The target is a histidine kinase/HSP90-like ATPase domain-containing protein from unclassified Spirochaetota.

Target sequence: MNDNKEVKIHLSIKPTWSILKEVHEKTETFLKNKNFKIDFIEATIMCGAELVENAIKYGSEDEGHSIITFDLTTHEGEVVITVTNGIKDEKDALNVKTHIDKVKRTDDPGKLYTERLMELMENPKPGVSQLGLYRIAYEGEFKLDYIFKNKLLSVIAQRKY

Starting minibinder: MEELIEIFKRLLEIAKEIVKDEEMKELIDKLDESFEKYSKENPDGAADMLKRIIRVLKKILKRN

Predicted starting complex, target first:
Amino acid sequence: MNDNKEVKIHLSIKPTWSILKEVHEKTETFLKNKNFKIDFIEATIMCGAELVENAIKYGSEDEGHSIITFDLTTHEGEVVITVTNGIKDEKDALNVKTHIDKVKRTDDPGKLYTERLMELMENPKPGVSQLGLYRIAYEGEFKLDYIFKNKLLSVIAQRKY
Amino acid sequence: MEELIEIFKRLLEIAKEIVKDEEMKELIDKLDESFEKYSKENPDGAADMLKRIIRVLKKILKRN
């Protein structure tokens, strides 16, 4: 059991696009049962969806690294979502690191997200845009972090409520 | 698509008036031109990109 936190949703699933529905439904049900406000519920569902989509896109298909782990925890006024996947190409982990570092350093997530949209419109980069990370930060008001170790990437999003 | 463009243009006009940060005003001013160029070169992705822009503009308006 993790120190000082409660796991409220835990999924360990093969990476298929159908898991987005399950993550959505479980997240929505849990947060509604806890009487969270609708704006917070919507932001949290969006955050989970964006992180799981990244895990599916960049996740390893090797048997030992194909599983996506989705964790939603709440503790002391904070919600934390952690999505973990194996990485098939280390360049993808570097790409995620680069964008999360930008999000962590910004004082103005709205400006940063707008700038990222402009960059992608001027120079589209198929498969490596990472717009979801910027959306999570600006629209969702989540703080992002990551851990990359042993070919496993964990992306962590946290928001006080 | 015509509905999305109408919403975009309306939100863009409002955002230009409300936002006080000069750097953000400049970014907002460029959104229209950037999207027009993007949509010509990437017609299959145009609707998705426009939806993302509209969401950003709506959030800007809500927070200002």
């Amino acid at each position: 059991m993790n120190d000082n936190k409660e796991v409220k949703i835990h999924l360990s699933i093969k990476p298929t696009w159908s898991i987005l529905k399950e993550v959505h439904e479980k997240t929505e049900t849990f947060l509604k049962n806890k009487n969270f406000k609708i704006d917070f519920i919507e932001a949290t569902i969006m955050c989970g969806a964006e992180l799981v989509e990244n895990a599916i896109k960049y996740g390893s298909e090797d048997e030992g690294h194909s599983i996506i782990t989705f964790d939603l925890t709440t503790h002391e006024g904070e919600v934390v979502i952690t999505v973990t996947n194996g990485i098939k190409d280390e360049k993808d982990a570097l790409n995620v690191k680069t964008h999360i570092d930008k999000v962590k350093r910004t004082d103005d997530p709205g400006k940063l997200y707008t700038e990222r949209l402009m960059e992608l419109m001027e120079n589209p980069k198929p498969g490596v845009s990472q717009l979801g990370l910027y959306r999570i930060a600006y629209e969702g008001e989540f703080k992002l972090d990551y851990i990359f170790k042993n070919k496993l990437l964990s992306v962590i999003a946290q928001r006080k409520y | 698509m015509e509905e999305l463009i109408e919403i975009f243009k309306r939100l863009l006009e409002i955002a230009k008036e409300i936002v006080k940060d000069e750097e953000m005003k400049e970014l907002i001013d460029k959104l229209d031109e950037s999207f027009e160029k993007y949509s010509k070169e990437n017609p299959d992705g145009a609707a998705d990109m426009l939806k993302r822009i509209i969401r950003v503009l709506k959030k800007i308006l809500k927070r200002n």

Every structure and outcome here is a computed estimate, presumably reasonable, and none is a measurement.

Problem. With the starting design as the baseline, what does p.Arg55Lys do in binder helix 3?

Solution. Computed binding drops sharply. Arg55 forms a salt bridge with target Glu139 and lies against target Arg135, whereas the mutant has no reliable pose. Lysine keeps the charge, so arginine's reach or flat guanidinium group may matter in this baseline.

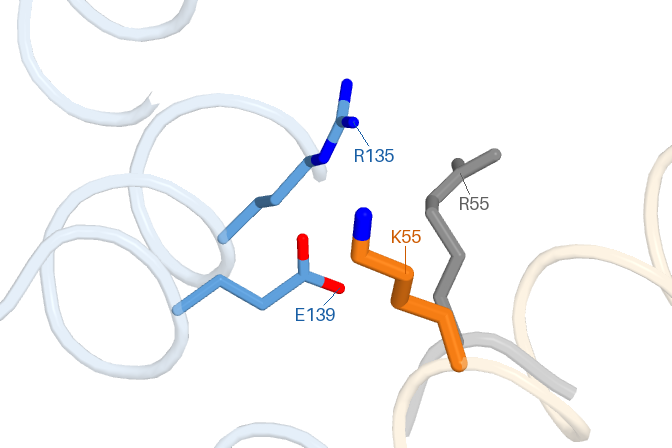
The p.Arg55Lys site, with the old side chain gray, the new one orange, and target Arg135 and Glu139 blue. Throughout, dashed lines are the polar contacts of just the one model drawn; some don't hold up in repeat predictions, and the text doesn't count them.

Problem. How does p.Met49Leu, also in helix 3, fare?

Solution. It is predicted to bind worse. Met49 rests against target Met121, and with leucine the binder's placement becomes uncertain. Both are hydrophobic, which suggests a difference in fit.

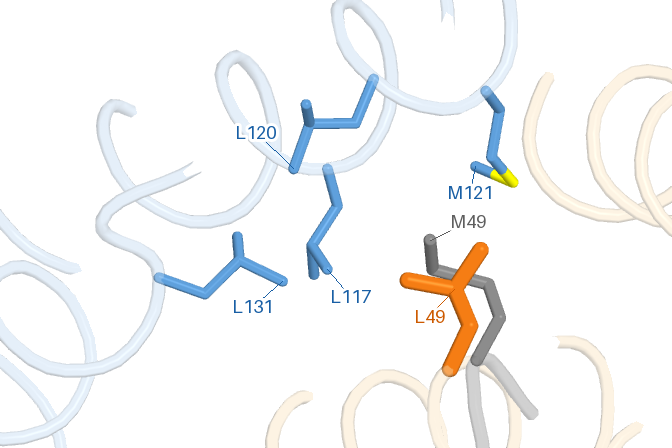
Substitution p.Met49Leu near target Leu117, Leu120, Met121 and Leu131.

Problem. What follows from p.Leu31Tyr/p.Arg52Val, spanning helices 2 and 3?

Solution. Predicted binding is far weaker. In the baseline, Leu31 meets target Thr114 and Met118, while Arg52 meets target Leu117 and Leu131. No dependable complex emerges for the mutant. Tyrosine may crowd its site or valine fall short, but their effects cannot be separated.

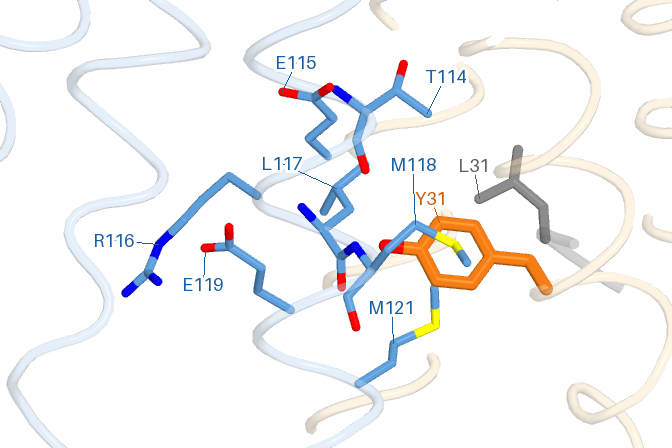
Substitution p.Leu31Tyr, overlaid on the baseline pose near target Thr114 and Met118.

Problem. What is the effect of p.Ile53Lys in helix 3?

Solution. It is predicted to be severely damaging. Ile53 touches target Met121, and the mutant cannot be placed with confidence. Partly burying a charge against methionine is probably costly.

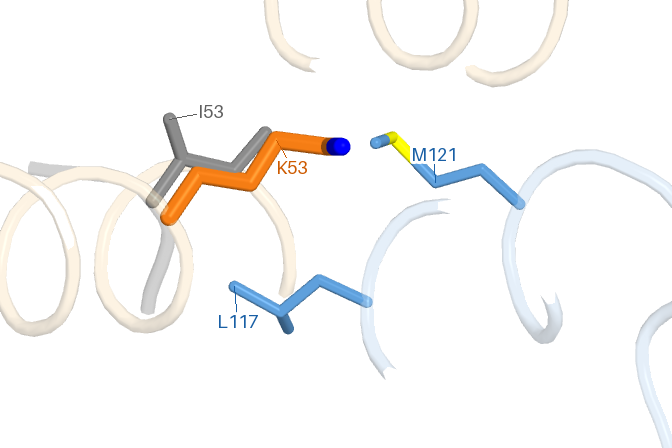
Substitution p.Ile53Lys, overlaid on the baseline pose beside target Leu117 and Met121.

Problem. How does p.Arg55Leu compare with the baseline?

Solution. It underperforms badly in silico, leaving no trustworthy pose. Leucine cannot reproduce arginine's salt bridge to target Glu139, and it offers no hydrogen bond instead, which may explain the loss.

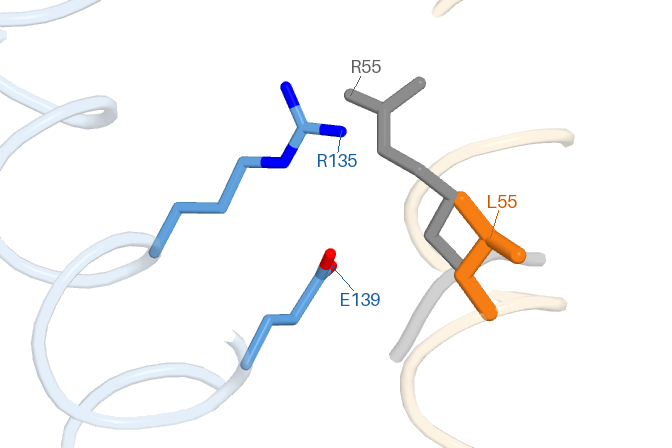
Substitution p.Arg55Leu with target Arg135 and Glu139.

Problem. What happens with p.Phe35Leu/p.Tyr38Trp in helix 2?

Solution. Computed binding falls steeply. Both original rings contact target Met121, and Tyr38 also reaches target Pro124. The mutant's arrangement is unresolved. Shape may matter here beyond hydrophobicity, though either substitution could be responsible.

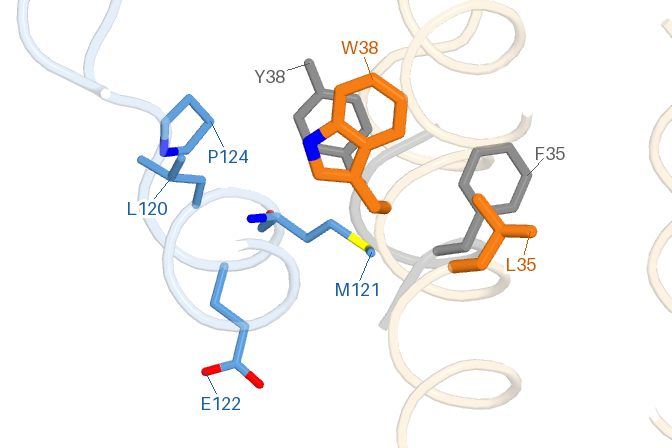
Substitutions p.Phe35Leu/p.Tyr38Trp near target Met121 and Pro124.

Problem. What does p.Met24Glu do near the start of helix 2?

Solution. The mutant is predicted to bind much worse. Met24 lies along target Lys111. Glutamate could in principle pair with that lysine, yet no convincing complex appears. The site may call for nonpolar contact with lysine's hydrocarbon stem.

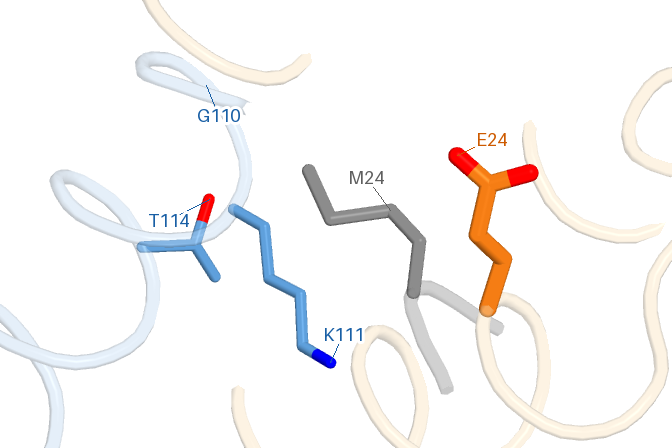
Substitution p.Met24Glu beside target Gly110, Lys111 and Thr114.

Problem. How does p.Tyr38Val/p.Arg55Ser perform?

Solution. Predicted binding weakens greatly. The substitutions remove both the ring against target Met121 and Pro124 and the salt bridge to target Glu139. Either loss could matter, and the mutant's pose is too uncertain to interpret.

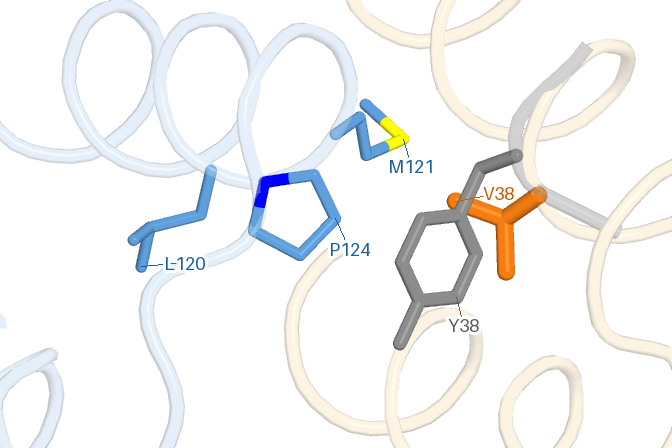
Substitution p.Tyr38Val, overlaid on the baseline pose near target Leu120, Met121 and Pro124.

Problem. What comes of p.Arg63Trp at the end of helix 3?

Solution. It is predicted to be highly damaging. Arg63 lies against target Tyr138, hydrogen-bonds to its backbone and forms a salt bridge with target Glu141. Tryptophan yields no reliable pose, perhaps because it is bulky and uncharged.

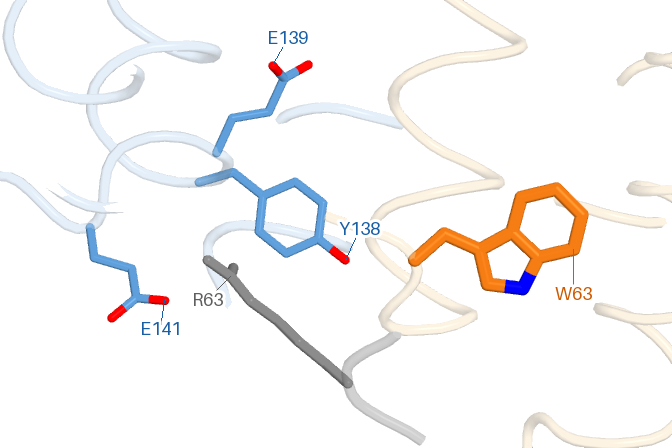
Substitution p.Arg63Trp, overlaid on the baseline pose near target Tyr138, Glu139 and Glu141.

Problem. What about p.Leu27Ala/p.Asn42Ser, in helix 2 and the following loop?

Solution. Computed binding goes down. Leu27 covers target Thr114, Glu115 and Met118, while Asn42 only grazes target Pro124. The mutant's placement is doubtful. Losing leucine's bulk seems the likelier cause, although it is not tested alone.

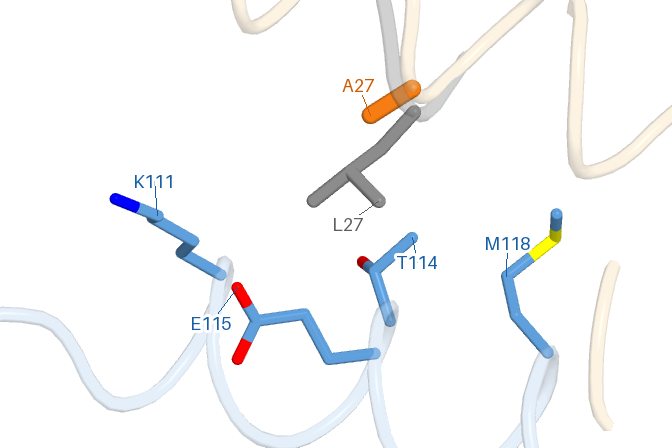
Substitution p.Leu27Ala, overlaid on the baseline pose near target Thr114, Glu115 and Met118.

Problem. How does helix 2 respond to p.Leu27Gln/p.Lys37Arg?

Solution. The mutant greatly underperforms in silico and lacks a credible pose. Glutamine puts a polar amide where leucine meets target Met118, and arginine replaces a lysine paired with target Glu122. Since that charge survives, suspicion falls on glutamine, without proof.

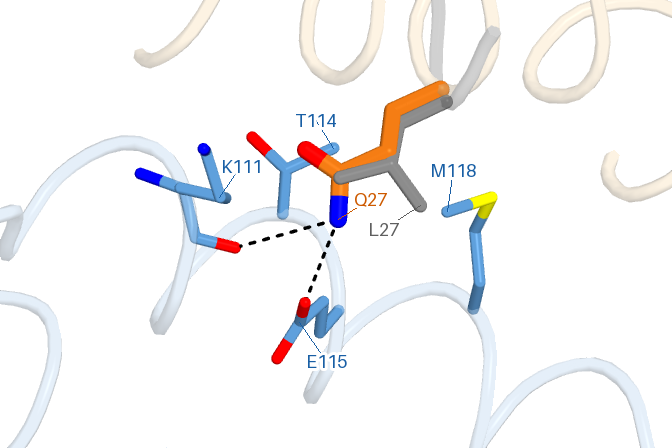
Substitution p.Leu27Gln with target Lys111, Thr114, Glu115 and Met118.

Problem. What does p.Ser34Trp do in helix 2?

Solution. It is predicted to be tolerated, with essentially no change. Ser34 touches target Met121, but the mutant docks differently and its tryptophan makes no consistent target contact. This therefore does not show that a large ring fits the original site. The starting design remains the baseline.

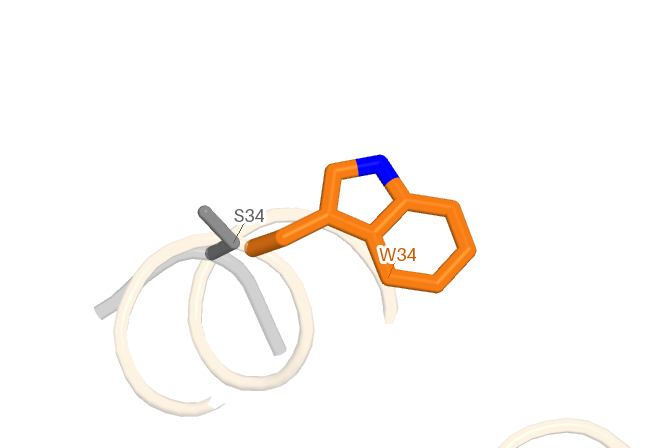
Substitution p.Ser34Trp, with the old binder overlaid on the new pose and no target residue near enough to draw.

Problem. What results from p.Arg52His in helix 3?

Solution. Computed binding rises sharply. His52 keeps arginine's contacts with target Leu117 and Leu131, and adds both packing and a hydrogen bond with target Tyr113. A compact, polar ring plausibly suits this largely hydrophobic patch.

Elsewhere, binder Lys59 gains a salt bridge with target Glu141. Binder Leu31 and Val56 lose contact with target Thr114 and Leu117, respectively, and binder Arg63 loses its hydrogen bond to the target backbone. This mutant becomes the baseline.

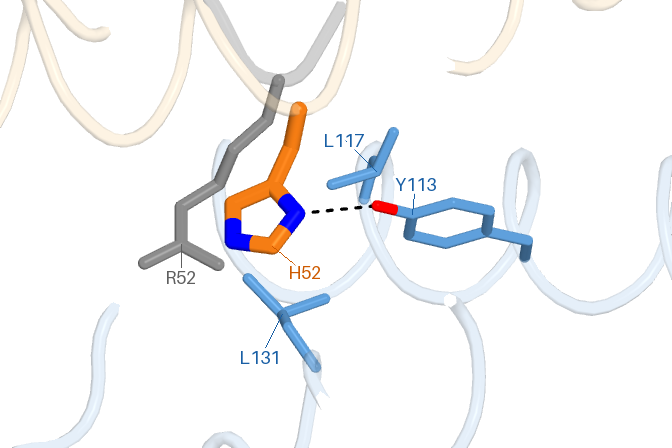
Substitution p.Arg52His with target Tyr113, Leu117 and Leu131.

Problem. How does p.Ile14Glu/p.Leu27Met, in helices 1 and 2, fare?

Solution. It is predicted to bind better. In this baseline, Leu27 touches target Thr114 and Glu115. Met27 keeps both and also reaches target Met118, while position 14 has no lasting target contact before or after. Binder Lys59 gains a hydrogen bond to the backbone of target Glu139, although binder Glu23 now sits near the like-charged target Glu115.

Methionine's flexible, nonpolar reach is a plausible explanation, but an indirect contribution from binder Glu14 cannot be excluded. Both substitutions join the baseline.

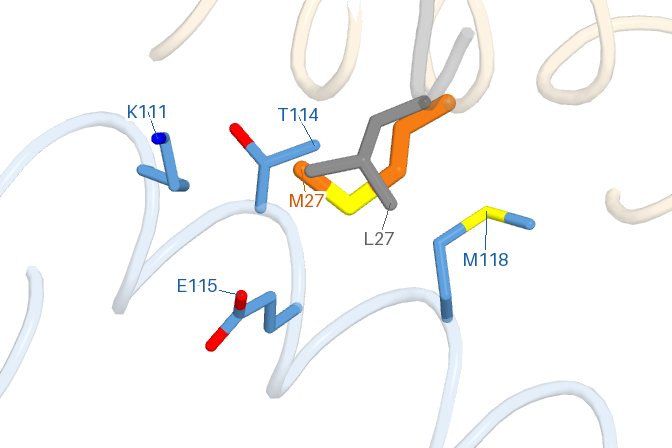
Substitution p.Leu27Met with target Lys111, Thr114, Glu115 and Met118.

Problem. What is the effect of p.Ser34Met/p.Arg55Ser?

Solution. Predicted binding is about the same. Met34 keeps contact with target Met118 and Met121 and adds target Glu122. Ser55 hydrogen-bonds to target Glu139, replacing an arginine that here lies against target Arg135 without its earlier salt bridge. That may be why arginine now seems replaceable.

Other contacts shift both ways: binder Met49 gains target Leu131, for example, while binder Asp21 loses its salt bridge to target Lys111. The changes may cancel, and the baseline stays.

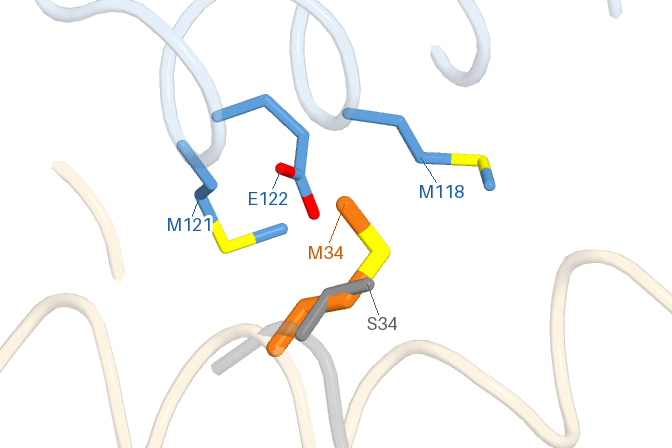
Substitution p.Ser34Met beside target Met118, Met121 and Glu122.

Problem. What follows from p.Gly45Phe/p.Met49Ile in helix 3?

Solution. Computed binding holds roughly level. Phe45 reaches target Pro126, where glycine has no steady partner, and Ile49 touches target Leu117 as well as Met121. Binder Phe35, however, loses target Met121, possibly offsetting the gains. Neither substitution is kept.

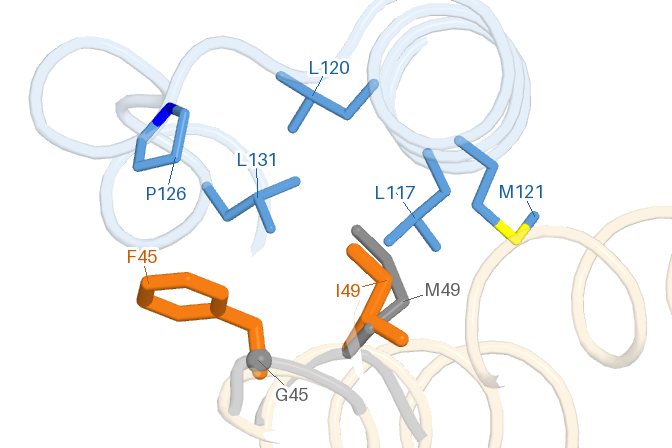
Substitutions p.Gly45Phe/p.Met49Ile near target Leu117, Met121 and Pro126.

The best design overall carries p.Ile14Glu/p.Leu27Met/p.Arg52His. It is predicted to bind far better than the start, with a confidently modelled interface.

Final sequence: MEELIEIFKRLLEEAKEIVKDEEMKEMIDKLDESFEKYSKENPDGAADMLKHIIRVLKKILKRN

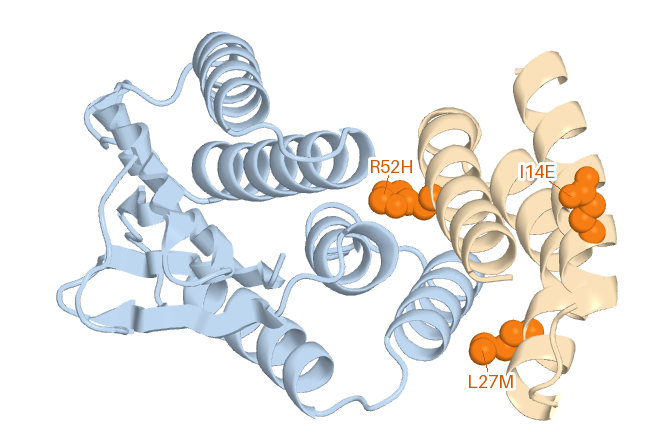
The final complex, with the target pale blue, the binder pale orange and the p.Ile14Glu/p.Leu27Met/p.Arg52His side chains as orange spheres.

The predictions favor a binder whose helices 2 and 3 cover the target's hydrophobic surface. The clearest preference is histidine at binder position 52, hydrogen-bonded to target Tyr113 and resting against target Leu117 and Leu131. Long nonpolar side chains appear to suit binder positions 24 and 27, along target Lys111, Thr114 and Met118. Binder Phe35, Tyr38, Met49 and Ile53 surround target Met121 with aromatic and aliphatic groups. Complementary charges complete the interface: binder Asp21 and Glu23 pair with target Lys111, binder Lys59 with target Glu141, and binder Lys62 with target Asp39.

In the starting binder, the predictions disfavor glutamate at 24, lysine at 53, leucine at 49, lysine or leucine at 55, and tryptophan at 63. Small or polar residues at 27 also look unfavorable, though only paired substitutions support this. Extra bulk at 34 or 45 brings no net predicted gain in the mutants tried.